The target is a tetratricopeptide (TPR) repeat protein from Pseudoteredinibacter.

Target sequence: MSLDSNIAHQIEELCDRGYQLYDEQSYEAALRVFYQAWLKLPKPQAQYQQAAWVLTAIGDSYYKLSNYSQSIEALNSALHCPGGQLAFIHTRLAQAYYESGDKNSSAEHFQKAEEMDPKQTQKLAPKYRLFIKNNRLKR

Starting nanobody, numbered sequentially along the chain: QVQLVESGGGLVQVGGSLRLSCVVSGSFGGYIFMGWYRQAPGKRREMVADIDRDGAIEYAGSVKGRFTISRDNAKKTSYLQMNNVKPEDTGVYYCRLELTGDYWGQGTQVTVSS

A model of the two together, with the target as the first chain:
């Protein structure tokens, strides 16, 4: 689905501002801005490529706040939007599932991320890399 | 609306140093990764270095220990510091942004002379 160009531009500007706050580690403030971007989308929002981008930003911000349940919810929603099948989303989902104790879902998403873009898993903290290695050996 | 402009390329002697910059202008839905790629004549474009928003870095094996990637998010700029350059470092260097789109700069030529 294509989106009105003025609305799309507004979403892009809000996301840029949200990521500036994110880079300052002001994740709660970033979330407020990303939710403003979400509210710009006409309903049903999930039909737009921009929804994937905004939901990714929301999920990533929740991850940084250690709110893994909200992170997982937003990131799973992003996967089902147009253009939402991104290796980064699978990587962050896998990390959030790992931290929340759902190791099976974690392993599934790490495998998908690695298949899509091997470099995604090579930069991860040692705990995730070891977990991925152990699960590859069980294939 | 998004533009990536590389600068800092040019002629450099073997063993010398050069600093490349990539400035992002415009707005877009987000950029998680900033990377540098290079292409020598007749060869495929290859990754040189990549840095994510958390500061995690990946280098190509051929440049590890000689090149350093960094980013300044306030200036929307990525830097590639090239030290101890070799003839095989000759090529066109491109910066790349990805997540919300796949954006490439126009490239800047680096030529290593003996």
């Amino acid at each position: 689905m294509s989106l009105d160009s003025n609305i799309a531009h507004q979403i892009e500007e809000l996301c840029d501002r949200g990521y500036q706050l994110y880079d300052e580690q002001s994740y709660e403030a970033a979330l407020r801005v990303f939710y403003q971007a979400w509210l710009k989308l006409p309903k049903p929002q999930a039909q737009y490529q921009q929804a994937a981008w905004v939901l990714t930003a929301i999920g990533d911000s929740y991850y940084k706040l250690s709110n893994y349940s909200q992170s997982i919810e937003a990131l799973n929603s992003a996967l089902h939007c147009p253009g939402g099948q991104l290796a980064f989303i699978h990587t962050r989902l896998a990390q959030a599932y790992y931290e929340s104790g759902d190791k099976n879902s974690s392993a599934e998403h790490f495998q998908k991320a690695e298949e899509m873009d091997p470099k995604q898993t090579q930069k991860l903290a040692p705990k995730y890399r070891l977990f991925i290695k152990n699960n590859r050996l069980k294939r | 609306q998004v533009q990536l402009v590389e600068s800092g390329g040019g002629l450099v002697q073997v063993g010398g140093s050069l600093r490349l910059s990539c400035v992002v202008s415009g707005s877009f839905g987000g950029y998680i990764f900033m990377g540098w790629y290079r292409q020598a004549p007749g060869k495929r474009r290859e990754m040189v270095a990549d840095i994510d928003r958390d500061g995690a870095i990946e280098y190509a094996g051929s440049v590890k220990g000689r090149f350093t990637i960094s980013r300044d998010n306030a200036k929307k700029t990525s830097y590639l510091q090239m030290n101890n350059v070799k003839p095989e470092d000759t090529g066109v260097y491109y910066c790349r942004l990805e997540l919300t789109g796949d954006y490439w700069g126009q490239g800047t030529q680096v030529t290593v002379s003996s």

Every structure and every effect on binding here is a computed prediction, with nothing measured.

## Trial 1

Q: What's the likely effect of G29A/R53K in the binder?

A: Likely a loss in binding. In the starting design, our parent sequence, G29 grazes target C15, Y19 and W53, while R53 lies against target Y19 and Y22 and forms a salt bridge with D23. The variant cannot be placed reliably, so contacts cannot show which replacement is responsible.

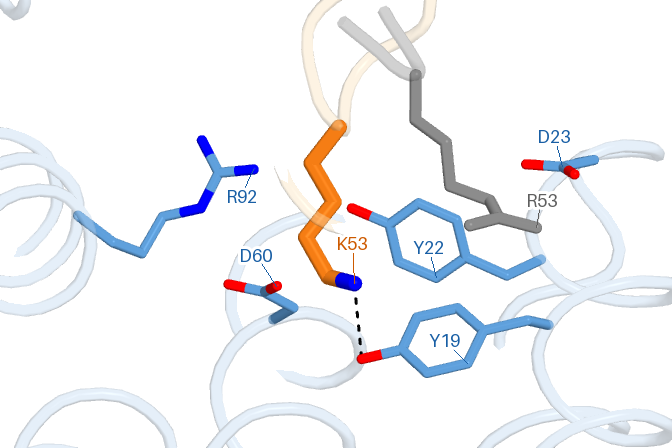
R53K near target Y19, Y22 and D23, with the old side chain gray, the new one orange and target residues blue. Throughout, dashed lines are the polar contacts of just the one model drawn; the description keeps to bonds found in a majority of the models.

## Trial 2

Q: Is F28M/G29L enhancing, neutral or detrimental for affinity?

A: Detrimental, by prediction. Binder F28 and G29, in CDR1, lightly touch the target helix around C15, and no dependable pose emerges once they change. Position 29 may have little room for a side chain, though neither trial isolates it.

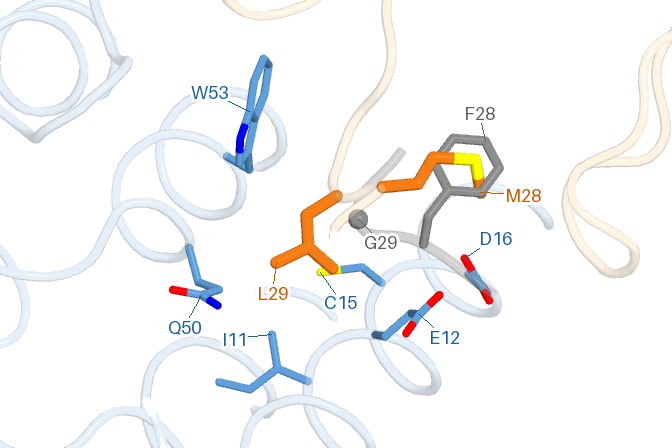
F28M/G29L beside target E12, C15, D16 and W53.

## Trial 3

Q: Does D50Y/R53H strengthen the binder's hold?

A: No, predicted binding stays roughly where it was, and the parent sequence stands. Salt bridges to target K123 and D23 disappear, but the binder shifts, bringing its H53 against target F88 and its Y31 against target Y19 and Y22. These aromatic contacts may offset the losses.

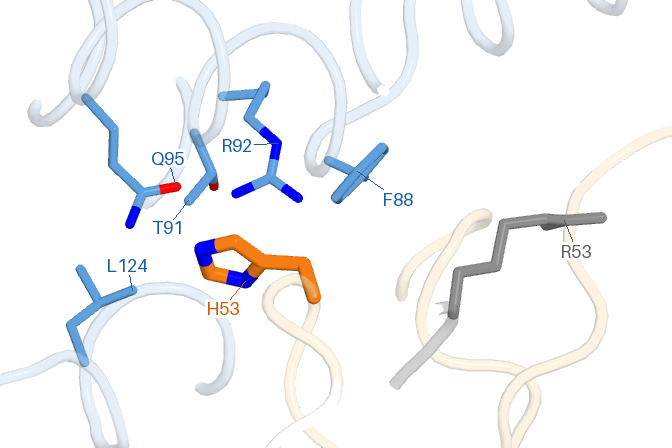
R53H near target F88 and R92, with the old binder laid onto the new pose.

## Trial 4

Q: If we swap in F33T/T100F, does the binder hold on any differently?

A: Yes, it is predicted to hold on far better, and this becomes the parent sequence. In CDR3, T100 meets only target W53, whereas phenylalanine spans A52, W53, T56 and L86. Binder position 33 gives up its packing against target Q120 and K123. Burying a ring in the largely hydrophobic W53 patch is a plausible benefit, although the two replacements are not separated.

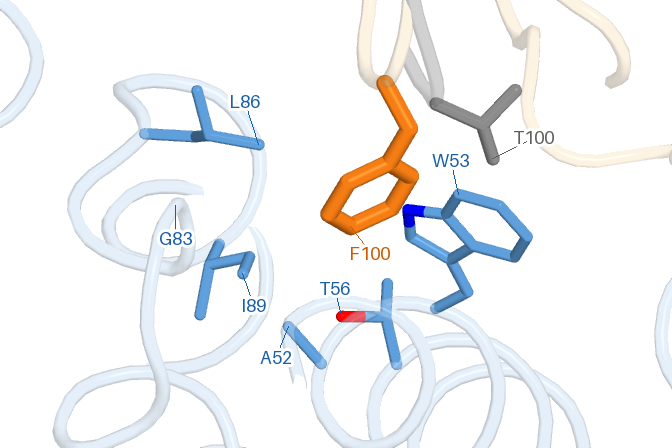
T100F among target A52, W53, T56 and L86.

## Trial 5

Q: What's the likely effect of T33Y/A56G/L99Q?

A: Likely a gain in binding, and all three carry forward. Binder Y33 rests against target K119, and G56 exchanges packing for a backbone hydrogen bond to target K123. Binder Q99 loses leucine's contacts with target L86 and F88. Elsewhere, binder F28 settles against target D16 and Y19, and binder R53 switches its salt bridge from target D23 to D60. No single replacement can take the credit.

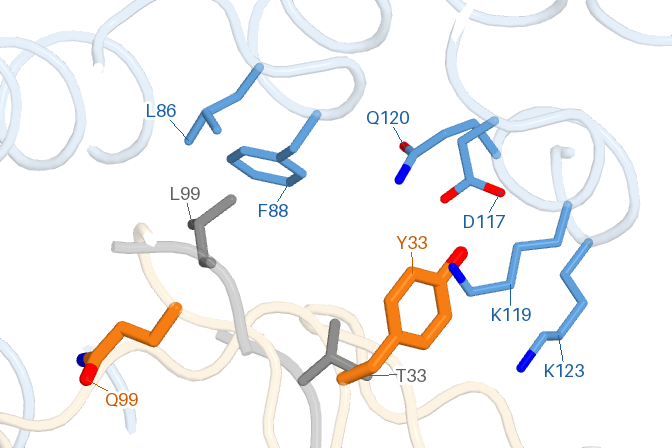
T33Y/L99Q near target L86, F88, K119 and K123.

## Trial 6

Q: How would you classify I57T/Q99S: enhancing, neutral or detrimental?

A: Detrimental to modelled affinity. Binder position 57 only brushes target K123 either way, and S99 adds faint contact with target L86 and F88, which explains little. The cost may be indirect, since binder F28 loses its packing against target C15, D16 and Y19.

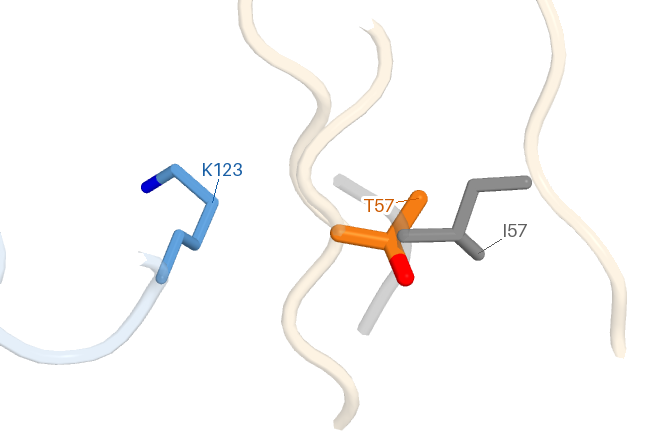
I57T beside target K123.

## Trial 7

Q: Does Y31F/Y33S strengthen binding?

A: Yes, predicted binding improves, giving a new parent sequence. Binder position 31 has no stable target contact with either ring, and position 33 trades packing against target K119 for a light touch on K123. Binder R53 regains target Y22, while binder G56 loses its hydrogen bond. These contacts do not clearly explain the gain.

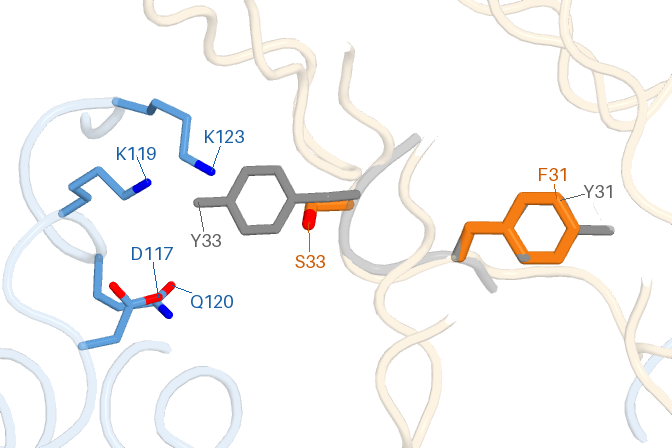
Y31F/Y33S with target D117, K119, Q120 and K123.

## Trial 8

Q: With G56S/E58R, does the binder hold on any differently?

A: Yes, it loses much of its predicted hold. Binder S56 sits closer against target K123, but position 58 goes from a glutamate beside that lysine to an arginine against target K119. Repulsion between positive charges probably contributes, and binder F28 also loses packing.

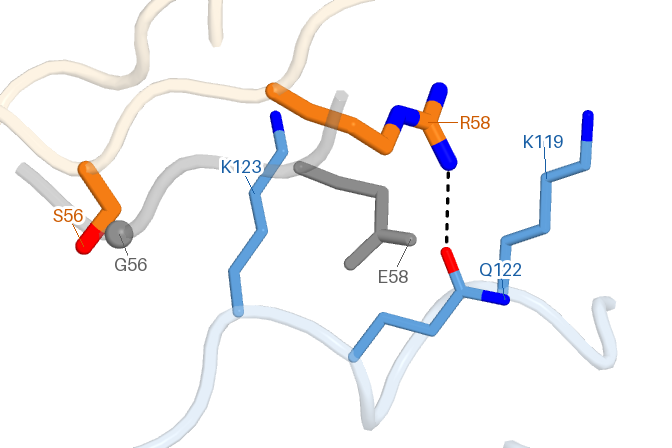
G56S/E58R near target K119, Q122 and K123.

## Trial 9

Q: What should we expect from D54E/F100W?

A: Likely no real change in binding, so the parent sequence stays. Binder E54 keeps aspartate's salt bridges to target K64 and R92 and adds a hydrogen bond to Y22. Binder W100 covers the same patch as phenylalanine, plus target F88 and I89. Preserving the acid and the aromatic ring seems sufficient, with no net benefit from the extra contacts.

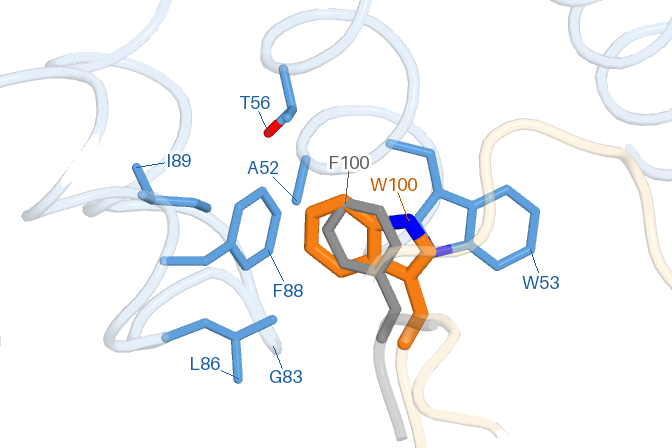
F100W among target W53, L86, F88 and I89.

## Trial 10

Q: Is G30Y/D50I enhancing, neutral or detrimental?

A: Strongly detrimental to predicted affinity. Binder G30, which skims target Y19, becomes bulky, and binder D50 loses the charge that pairs with target K123. The variant has no trustworthy pose, so crowding in CDR1 is only a possible explanation.

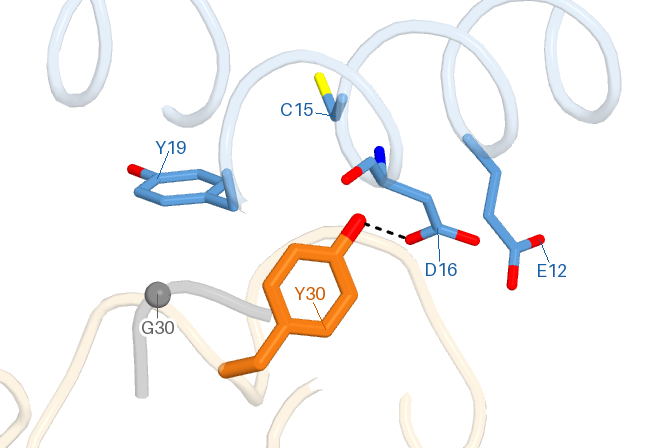
G30Y near target E12, C15, D16 and Y19.

## Trial 11

Q: Does F28Y/E58Q/F100V tighten the binder's grip?

A: No, computed binding gets much weaker, and the pose moves. Binder F28 nestles against target C15, D16, Y19 and W53, whereas tyrosine makes only glancing contacts. Binder V100 retains just W53 of its target patch, as threonine does in the starting design. Binder Q58 adds a hydrogen bond to target Q122, but the lost packing at both aromatic sites probably outweighs it.

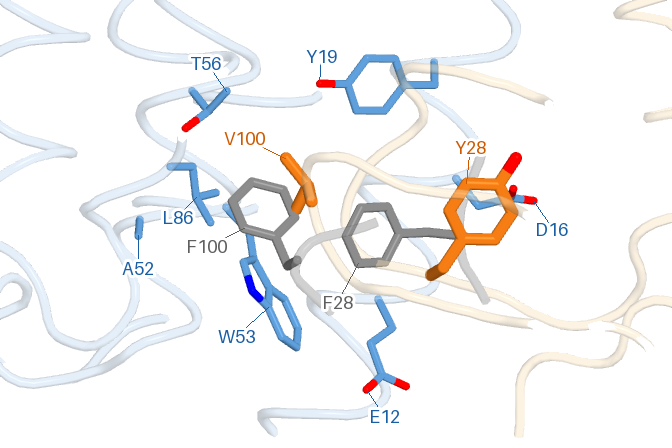
F28Y/F100V with target D16, Y19, W53 and L86.

## Trial 12

Q: If we swap in G30S/S33N/D54N, does the hold change?

A: Yes, it is predicted to weaken greatly. Binder S30 gains packing against target Y19, and binder N33 makes no lasting contact. At binder position 54, asparagine resembles aspartate in size but lacks its charge, and the salt bridges to target K64 and R92 vanish. That is the likeliest cause among three simultaneous changes.

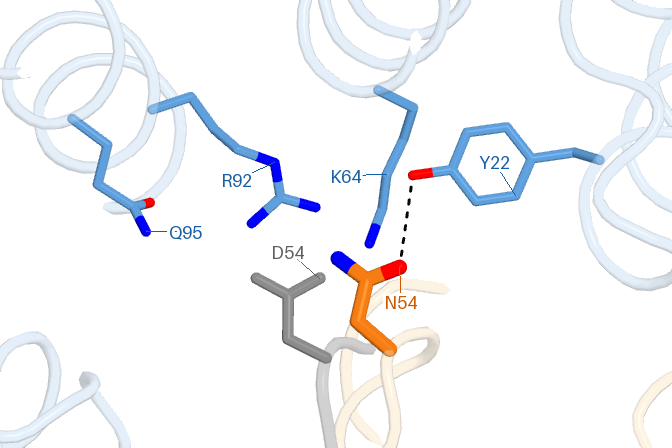
D54N near target Y22, K64 and R92.

## Trial 13

Q: What's the likely effect of D50N/D54R?

A: Likely a large loss in binding. The two aspartates' salt bridges to target K123, K64 and R92 are gone. In a shifted pose, binder R54 pairs with target D23, and binder F28 leaves target C15, D16 and Y19. One new charge pair apparently cannot repay all this.

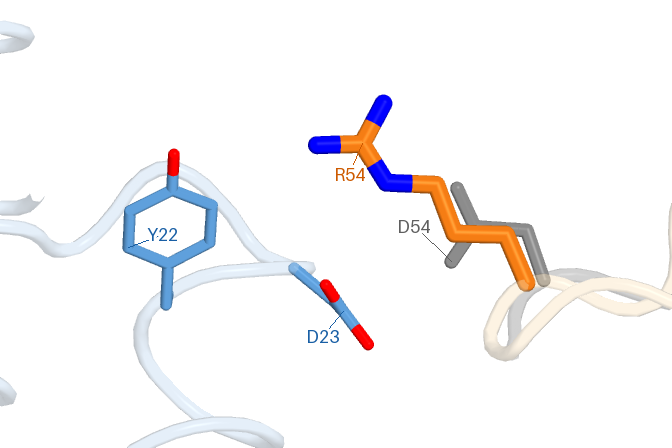
D54R near target Y22 and D23, with the old binder laid onto the new pose.

## Trial 14

Q: Would you call G29P/D52L enhancing, neutral or detrimental?

A: Strongly detrimental, as modelled. In the parent sequence, the G29 backbone hydrogen-bonds to target D16, and binder D52 lies against target K123. Proline restricts the backbone and has no amide hydrogen, while leucine removes an acid beside a lysine. Either could matter, but there is no reliable pose to check.

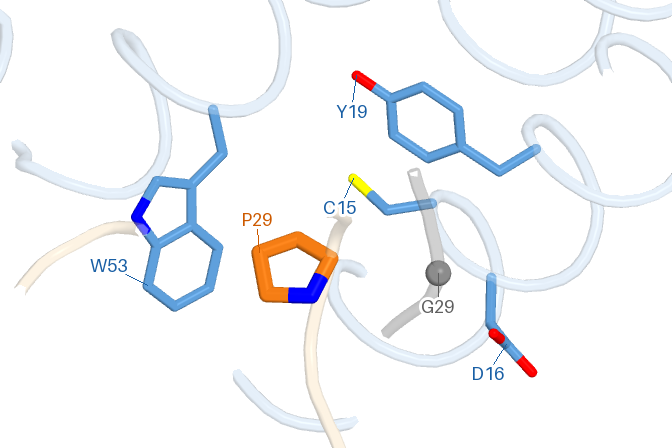
G29P near target C15, D16, Y19 and W53, with the variant laid onto the earlier design's pose.

## Trial 15

Q: Does D50Q/R53M strengthen the hold on the target?

A: No, binding is expected to be far weaker. Binder Q50 loses the salt bridge to target K123. Methionine still touches target Y19 and D60, but lacks arginine's hydrogen bond and salt bridge to them. The binder shifts and its F28 loses packing. Since D50Y/R53H is tolerated in the starting design, the cost probably depends on the substitutes and their surroundings.

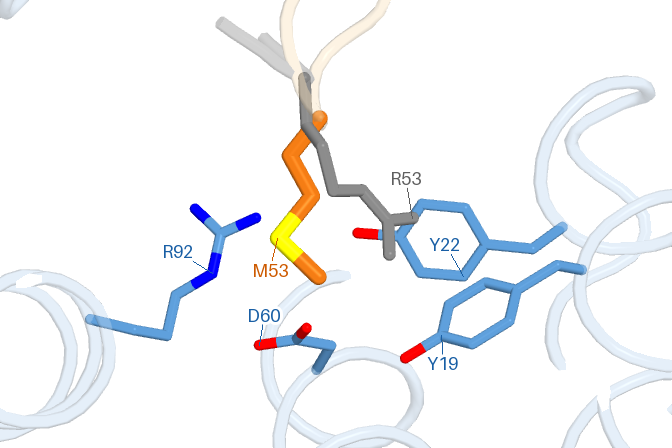
R53M among target Y19, Y22, D60 and R92.

## What the predictions favor

The best design comes from trial 7. It carries Y31F/F33S/A56G/L99Q/T100F, has a confidently modelled interface, and is predicted to bind far better than the start.

Final sequence: QVQLVESGGGLVQVGGSLRLSCVVSGSFGGFISMGWYRQAPGKRREMVADIDRDGGIEYAGSVKGRFTISRDNAKKTSYLQMNNVKPEDTGVYYCRLEQFGDYWGQGTQVTVSS

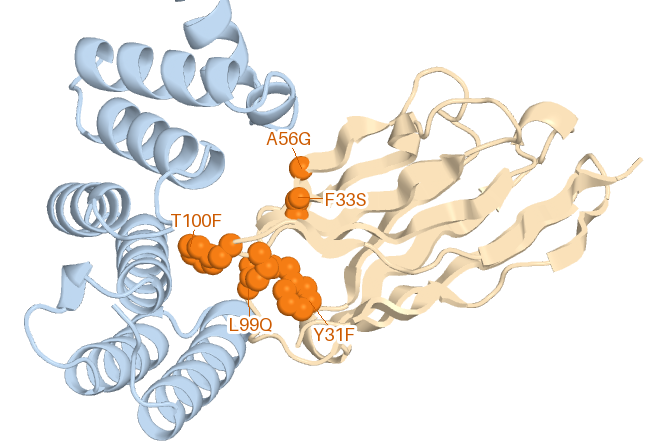
The final complex, with the target pale blue, the binder pale orange and side chains that differ from the start as orange spheres.

The predictions favor two aromatic anchors on the binder. Position 100 suits phenylalanine or tryptophan over target A52, W53, T56 and L86, and position 28 suits phenylalanine against target C15, D16, Y19 and W53. Glycines at binder positions 29 and 30 appear worth keeping.

In CDR2, they favor complementary charge: an acid at 54 for target K64 and R92, arginine at 53 for target Y19, Y22 and D60, and acids at 50, 52 and 58 around target K123. Binder position 33 needs no large side chain.

Because every trial combines replacements, these preferences are inferences. They argue against a small side chain at binder position 100, a neutral or positive residue at 54, a positive charge at 58, and replacing glycine at 29 or 30.